User: This site on a lead, cadmium, zinc and mercury transporting ATPase from Cystobacterineae mixes acidic side chains, hydrophobic ones and exposed backbone. How can a nanobody cover the greasy parts while satisfying the polar groups?

Target: MEISVTSKGFEPASVTVKAGHTVRLVITRKTDRTCAKEIILDDLGINQPLPLDTPVTLEFTPSESGTLRYACAMDHIGGIVTIQ

Starting nanobody: EVQLVESGGGLVQPGGSLRLSCAASGRTDSIYFLAWFRQAPGQEREFVAGISLRLGITLYADSVRGRFTNSRDNSKNTLYLQMNSLRAEDTAVYYCAAGEPGKGRKMRSPGSYAYWGQGTLVTVSS

Computed backbone of the complex, before any changes:
Amino acid sequence: MEISVTSKGFEPASVTVKAGHTVRLVITRKTDRTCAKEIILDDLGINQPLPLDTPVTLEFTPSESGTLRYACAMDHIGGIVTIQ
Amino acid sequence: EVQLVESGGGLVQPGGSLRLSCAASGRTDSIYFLAWFRQAPGQEREFVAGISLRLGITLYADSVRGRFTNSRDNSKNTLYLQMNSLRAEDTAVYYCAAGEPGKGRKMRSPGSYAYWGQGTLVTVSS
């Protein structure tokens, strides 16, 4: 699953995955004009830096359904992982 | 109050396996993170593995990824750490820790955890 940080924010801003399956998010920041120089997943206690044009992989396996928000540090842009 | 009781530590040869258990009791409905930390003599406590309980998501320290597996028995409020391919550098006292929800909490940080068990010693030696 690939996510880009562009001038419009996180693209896509909505991702659906299945519980019990390993989720691999590959996040690449494509612009310097963004607050998302790191990606924040507060429900996991993660702050992950996103170097320009450098793919960063986050991998996890959710066992419960729900939603997991990802956002920039200022919470101005973000997205949601929906776990079904 | 939350009480945490670890068990399963012991002496094992390099390449061996152990399974640690952490039984949580008390007011466990407020726990958001449940994790294993370890501390070798003269070292700071080091994050090993933790789980975000709402979504069942486990994170691992890089040094143990692929060798250790965190799992949970929901019916018993018990966290397990299956440790395989053990090495001498895994020798430490292993602590179970529980954290409540809060802004800015980091699963990998000992400061995010309010409740700690007594520790169980793991020794990896030939």

Reply: Initially, binder Tyr32 and Arg54 engage target Asp43, while binder Phe33, Ile57 and Met107 surround target Leu44. Numbering is sequential along each chain, not by antibody convention. Every structure and binding outcome here comes from computation rather than experiment.

User: With that design as the reference, would leucine 55 to tyrosine plus lysine 106 to histidine help or hurt?

Reply: Hurt, the predictions say. In CDR2, Leu55 hydrogen-bonds backbone to backbone with target Ser63 and Glu64 and nestles against Gly66, Leu68 and Ile83. CDR3's Lys106 only grazes the target. Tyrosine may be too bulky, but the variant cannot be placed reliably, and neither substitution is isolated.

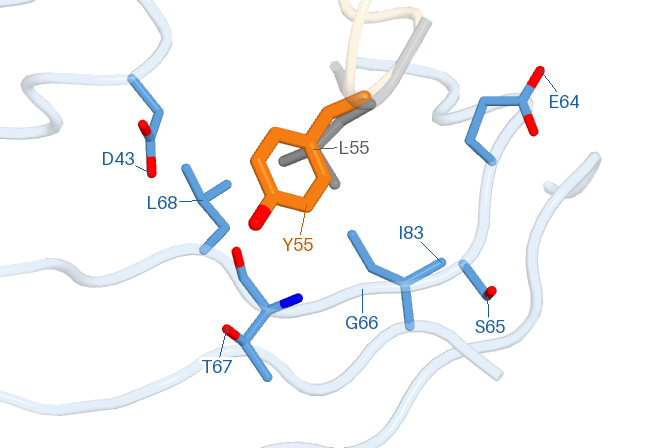
Leucine 55 to tyrosine, overlaid on the reference pose near target Leu68 and Ile83, with the old side chain gray, the new orange and target residues blue. These views use one predicted model apiece and draw its polar contacts as dashes; the description keeps to bonds found in a majority of the models.

User: What would you anticipate from serine 52 to glycine with isoleucine 57 to proline?

Reply: A predicted decline. Ser52 hydrogen-bonds to the target's Asp43 backbone, and Ile57 covers target Leu44, Phe60 and Pro62. The new arrangement is uncertain, though either substitution could reshape CDR2.

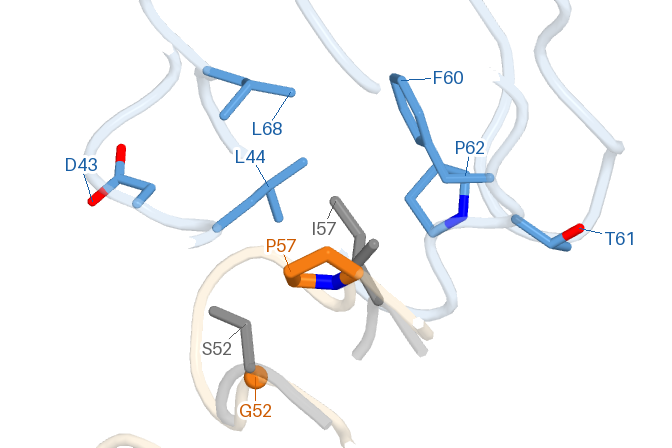
Serine 52 to glycine and isoleucine 57 to proline, overlaid near target Asp43 and Phe60.

User: Would arginine 105 to phenylalanine strengthen binding?

Reply: No, modelled binding stays about the same, and the reference stands. This CDR3 arginine skims target Gly45, and phenylalanine merely skims Gly45 and Ile46.

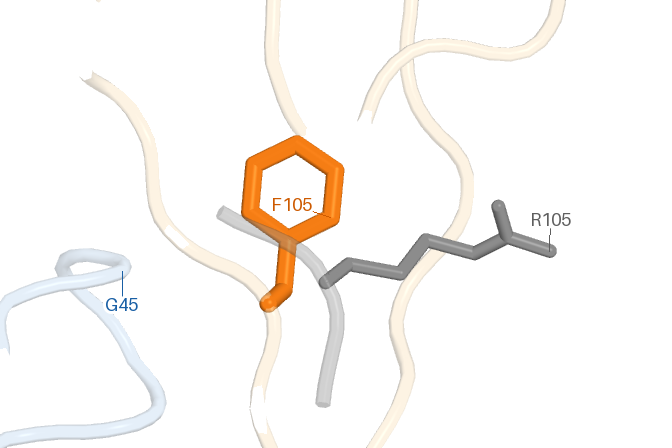
Arginine 105 to phenylalanine beside target Gly45.

User: Is serine 52 to aspartate with isoleucine 57 to leucine harmful or helpful?

Reply: Harmful in the predictions, with no dependable pose. Aspartate might repel target Asp43, or leucine might fit the target's Leu44 and Phe60 patch less well.

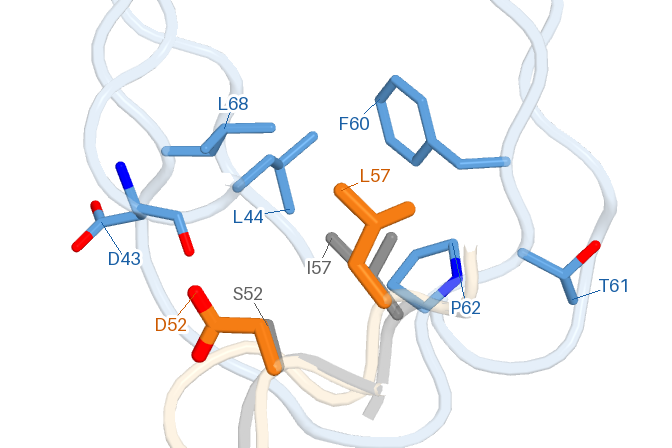
Serine 52 to aspartate and isoleucine 57 to leucine, overlaid near target Asp43 and Leu44.

User: Would phenylalanine 33 to tryptophan help or hurt?

Reply: It is predicted to help, and this variant becomes the reference. In CDR1, tryptophan keeps phenylalanine's contacts with target Leu44 and Gly45 and adds a hydrogen bond to the Asp43 backbone, plausibly through its ring NH. Binder Ser52 loses its bond to that backbone, while framework Arg72 gains a salt bridge to target Glu64.

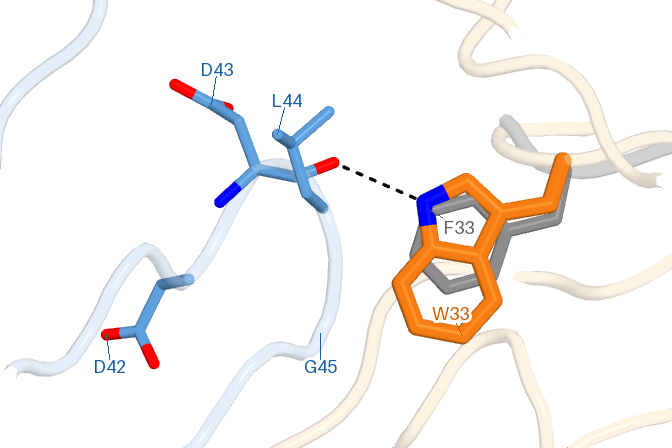
Phenylalanine 33 to tryptophan beside target Asp43, Leu44 and Gly45.

User: What would you expect from serine 52 to aspartate with leucine 59 to arginine?

Reply: A large computed decline. Ser52 now only brushes the target, while CDR2's Leu59 rests on target Ile46. No clear pose emerges, but either new charge could be unwelcome on this acidic, greasy surface.

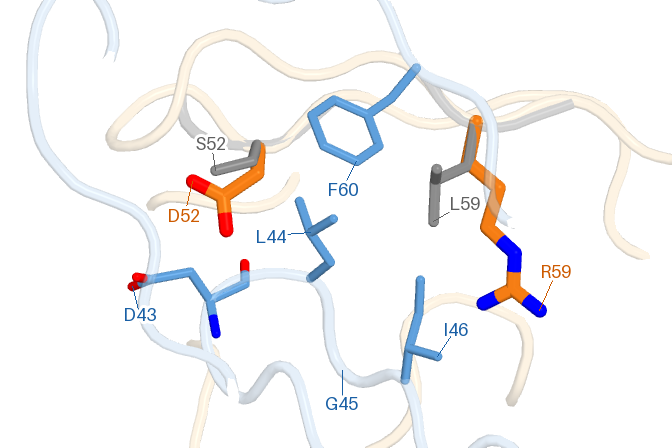
Serine 52 to aspartate and leucine 59 to arginine, overlaid near target Asp43 and Ile46.

User: With methionine 107 to arginine, would binding get stronger?

Reply: No, it is expected to weaken sharply. Met107 in CDR3 lies against target Leu44, where a charge may fit poorly in this reference, although the variant's placement is unresolved.

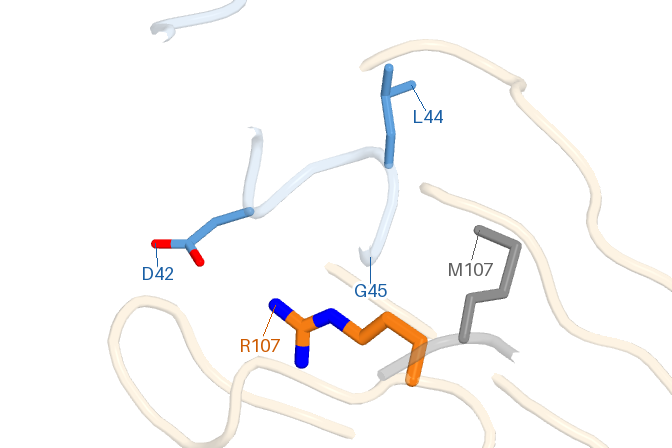
Methionine 107 to arginine near target Leu44 and Gly45.

User: Is glutamate 100 to arginine with arginine 105 to phenylalanine harmful or helpful?

Reply: Helpful, as modelled, and both enter the reference. Phe105 settles onto target Leu44 and Gly45, which arginine hardly reached, and binder Met107 gains packing and a backbone hydrogen bond with Gly45. Binder Trp33 and Leu55 give up some packing. Arg100 has no stable contact, though its charge may suit the acidic site. Phe105 alone was neutral on an earlier reference, so the credit cannot be divided.

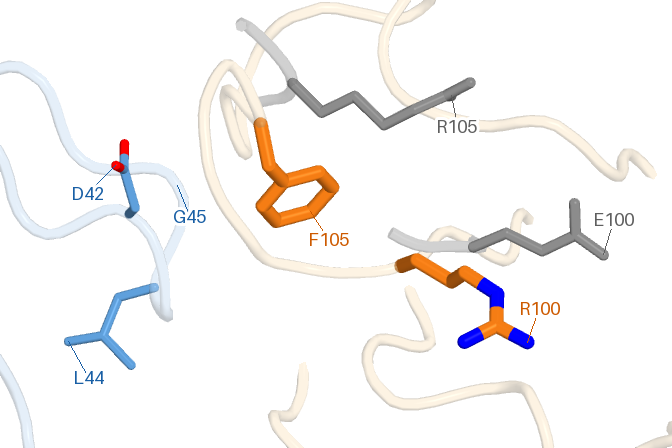
Glutamate 100 to arginine and arginine 105 to phenylalanine, with target Leu44 and Gly45.

User: Would reverting tryptophan 33 to phenylalanine help or hurt?

Reply: Hurt, by a wide predicted margin. Phenylalanine still reaches target Leu44 and adds Asp43, but binder Pro101 leaves target Asp43, and Phe105 leaves target Leu44 and Gly45. The larger ring may support CDR3.

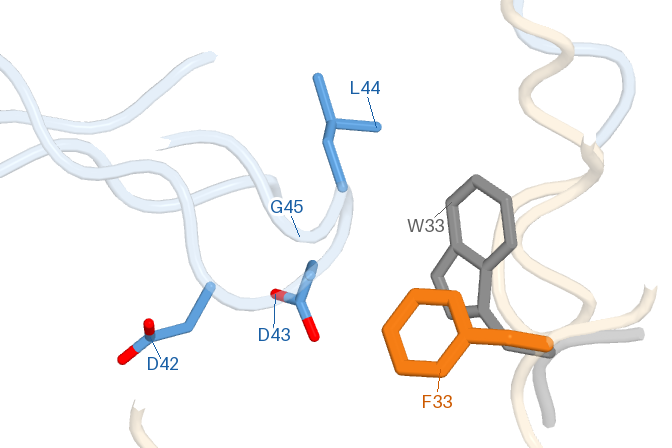
Tryptophan 33 to phenylalanine beside target Asp43 and Leu44.

User: What do you anticipate from serine 52 to asparagine?

Reply: A predicted improvement, carried into the reference. Serine scarcely meets target Leu44, whereas asparagine packs against it and hydrogen-bonds to the Asp43 backbone. The longer, neutral amide seems to span the gap. Binder Tyr32 also bonds to target Asp43, and Leu55 regains target Gly66 and Ile83, though Phe105 slips off target Leu44.

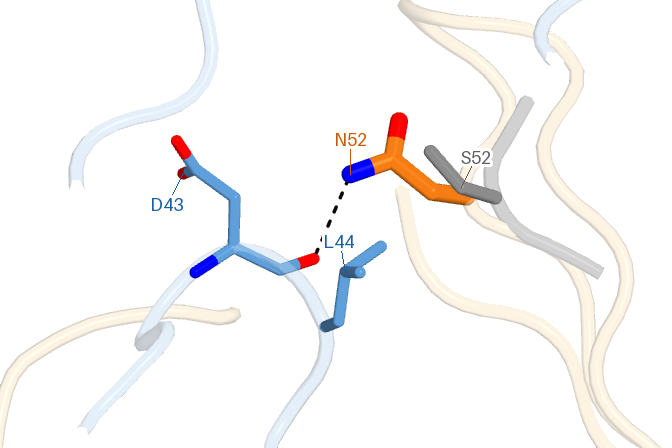
Serine 52 to asparagine beside target Asp43 and Leu44.

User: Would methionine 107 to arginine strengthen binding on this reference?

Reply: No, computed binding is about the same, so methionine stays. Arginine preserves the packing and backbone pairing with target Gly45 and adds a hydrogen bond there. Position 107 now rests on target Gly45 rather than Leu44, which may explain the new tolerance for charge.

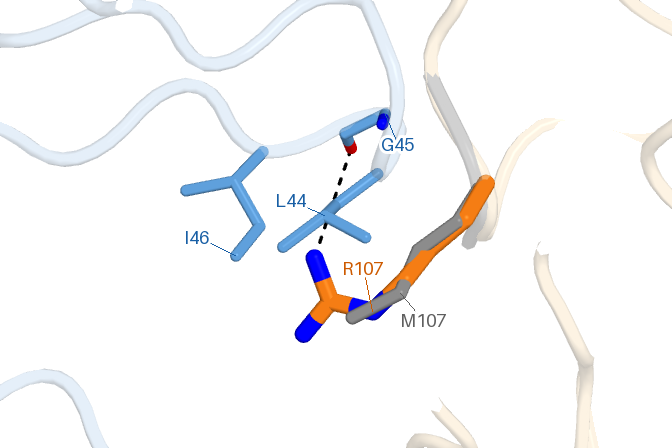
Methionine 107 to arginine beside target Gly45 and Ile46.

User: Is tryptophan 33 to phenylalanine harmful or helpful with Asn52 present?

Reply: Very harmful, by prediction. The ring's contact shifts from target Leu44 to Asp43. Binder Met107 picks up Leu44, but Pro101 and Phe105 lose their packing, and binder Gly56 loses its backbone pairing with target Ser63.

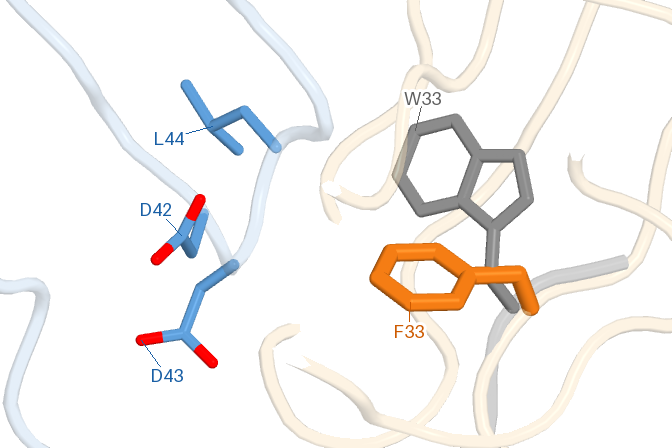
Tryptophan 33 to phenylalanine near target Asp42, Asp43 and Leu44.

User: Would combining tryptophan 33 to phenylalanine with methionine 107 to arginine help or hurt?

Reply: Neither, really, in the predictions, so the reference stays. Phe33 holds target Leu44 as tryptophan did, binder Phe105 joins it, and Arg107 bonds to the target's Gly45 backbone. Arginine thus offsets the smaller ring's cost, perhaps by anchoring CDR3.

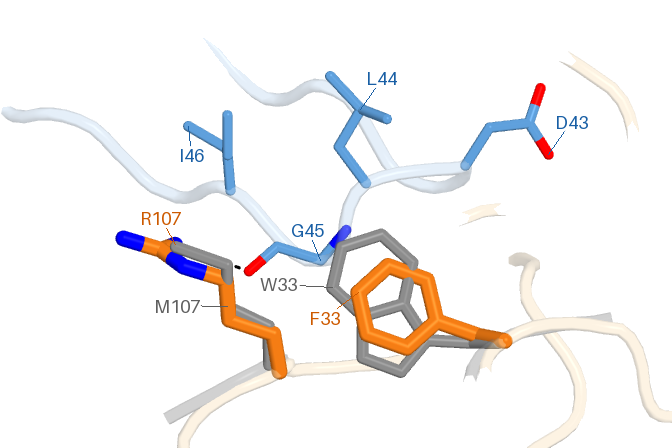
Tryptophan 33 to phenylalanine and methionine 107 to arginine around target Leu44 and Gly45.

User: What outcome would tryptophan 33 to glycine bring?

Reply: A steep predicted decline. Without a side chain, position 33 loses target Leu44, and binder Phe105 and Met107 detach from target Gly45. This again suggests that the ring braces CDR3.

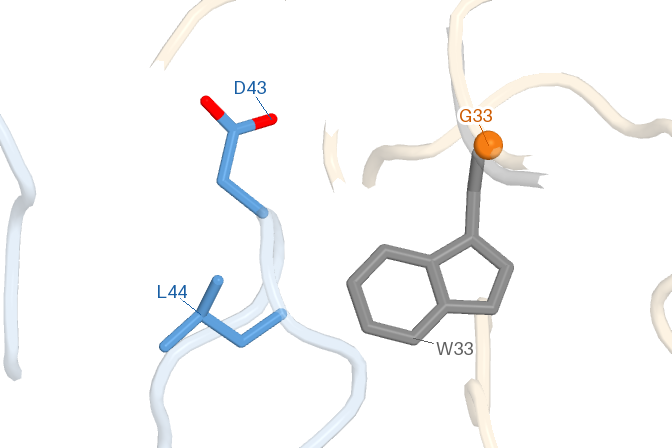
Tryptophan 33 to glycine near target Asp43 and Leu44.

User: If the binder carried proline 101 to glutamine, would binding strengthen?

Reply: No, modelled binding weakens greatly. Proline sits against target Asp43, whereas glutamine finds no lasting partner. Binder Trp33 and Leu55 gain contacts, but Phe105 and Met107 stop packing against target Gly45. Proline's rigidity may hold CDR3 in shape.

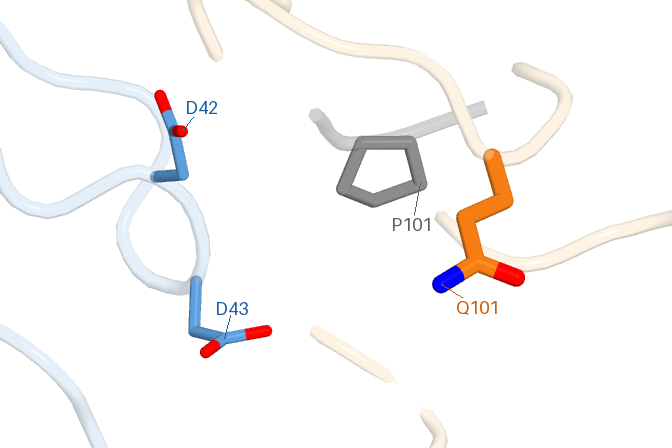
Proline 101 to glutamine near target Asp42 and Asp43.

User: Is tryptophan 33 to phenylalanine with serine 112 to alanine harmful or helpful?

Reply: Strongly harmful, as computed. Phe33 trades target Leu44 for Asp43, binder Pro101 loses its contact, and Met107 shifts its packing from target Gly45 to Leu44. Neither residue at CDR3 position 112 steadily engages the target, and the result resembles Phe33 alone.

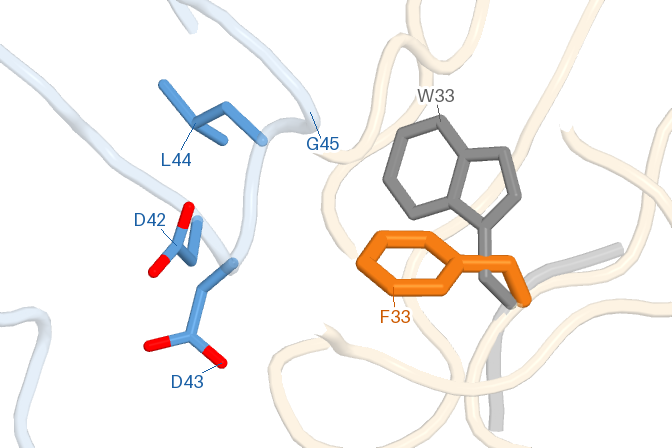
Tryptophan 33 to phenylalanine near target Asp43, Leu44 and Gly45.

User: Would leucine 55 to asparagine with lysine 106 to tyrosine help or hurt?

Reply: The pair is expected to hurt badly. Polar asparagine probably replaces leucine poorly against target Leu68 and Ile83. However, the pose is uncertain, and tyrosine could also interfere where lysine grazed target Gly45 and Asn47.

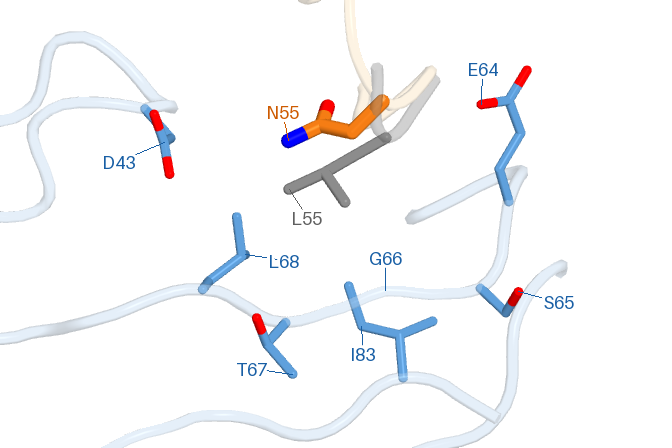
Leucine 55 to asparagine near target Gly66, Leu68 and Ile83.

User: What would you expect from arginine 54 to tryptophan?

Reply: A large decline in predicted binding. CDR2's Arg54 now only brushes target Glu64 and Ser65, and the variant has no trustworthy placement, so the contacts do not explain it. Losing positive charge near an acidic surface might contribute.

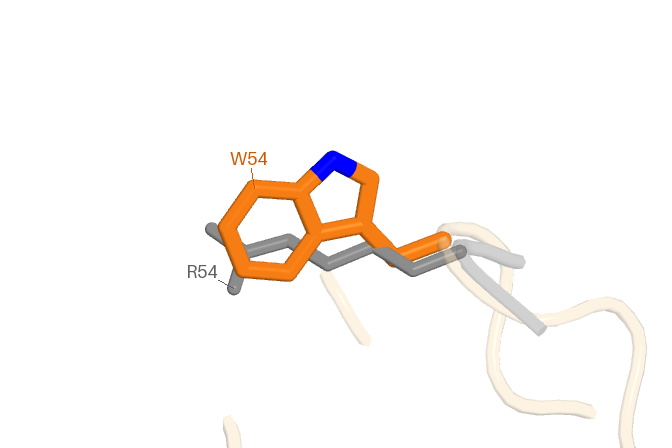
Arginine 54 to tryptophan, overlaid on the reference pose, with no target residue close enough to draw.

User: Would leucine 59 to asparagine make binding stronger?

Reply: No, it is predicted to become much weaker. Leucine covers target Leu44 and Ile46, while asparagine holds neither, probably being too polar for that patch. The backbone pairings of binder Gly56 with target Ser63 and binder Met107 with target Gly45 also disappear.

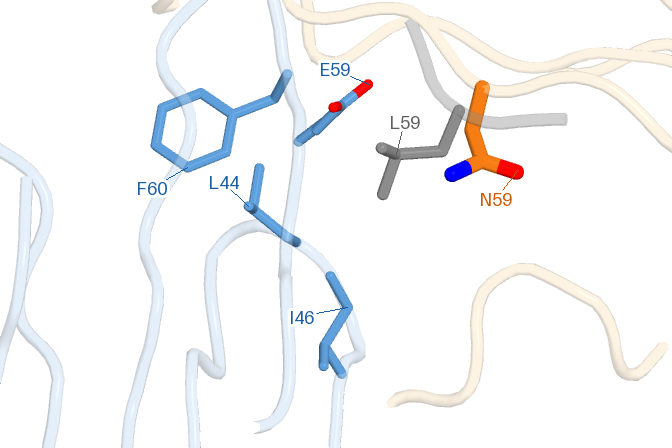
Leucine 59 to asparagine near target Leu44 and Ile46.

User: Which design is best overall?

Reply: The reference carrying phenylalanine 33 to tryptophan, serine 52 to asparagine, glutamate 100 to arginine and arginine 105 to phenylalanine. Its predicted binding is far better than the starting design's, with moderate confidence in the interface.

Final nanobody: EVQLVESGGGLVQPGGSLRLSCAASGRTDSIYWLAWFRQAPGQEREFVAGINLRLGITLYADSVRGRFTNSRDNSKNTLYLQMNSLRAEDTAVYYCAAGRPGKGFKMRSPGSYAYWGQGTLVTVSS

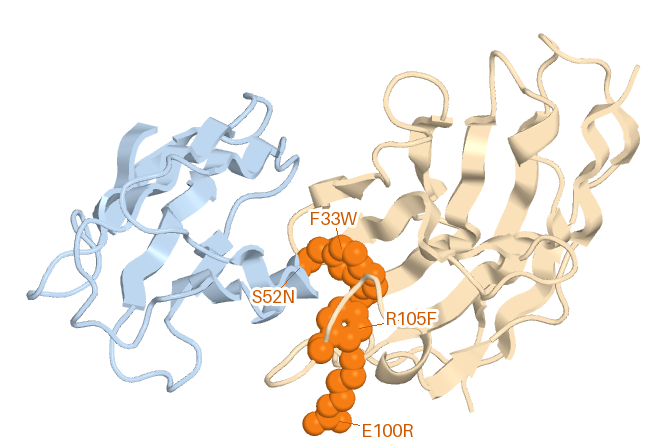
The whole final complex, with the target pale blue, the binder pale orange and the substituted side chains as orange spheres.

User: What does this target want from a binder?

Reply: The predictions favor hydrophobic cover edged with backbone hydrogen bonds. Binder Trp33, Ile57 and Leu59 enclose target Leu44, Leu55 meets target Leu68 and Ile83, and a neutral amide at 52 reaches the target's Asp43 backbone. Binder Tyr32 and rigid Pro101 also engage Asp43, while Phe105 and Met107 cover target Gly45. The binder backbone at 55 and 56 pairs with the target's Ser63 loop, beside the salt bridge from binder Arg72 to target Glu64.

They disfavor shrinking Trp33, although phenylalanine is tolerated alongside Arg107, which is itself tolerated only once position 107 pairs with target Gly45. They also argue against asparagine at 59, glutamine at 101 and tryptophan at 54. Aspartate or glycine at 52 and replacements for Leu55 or Ile57 look unfavorable too, though that evidence comes only from paired substitutions.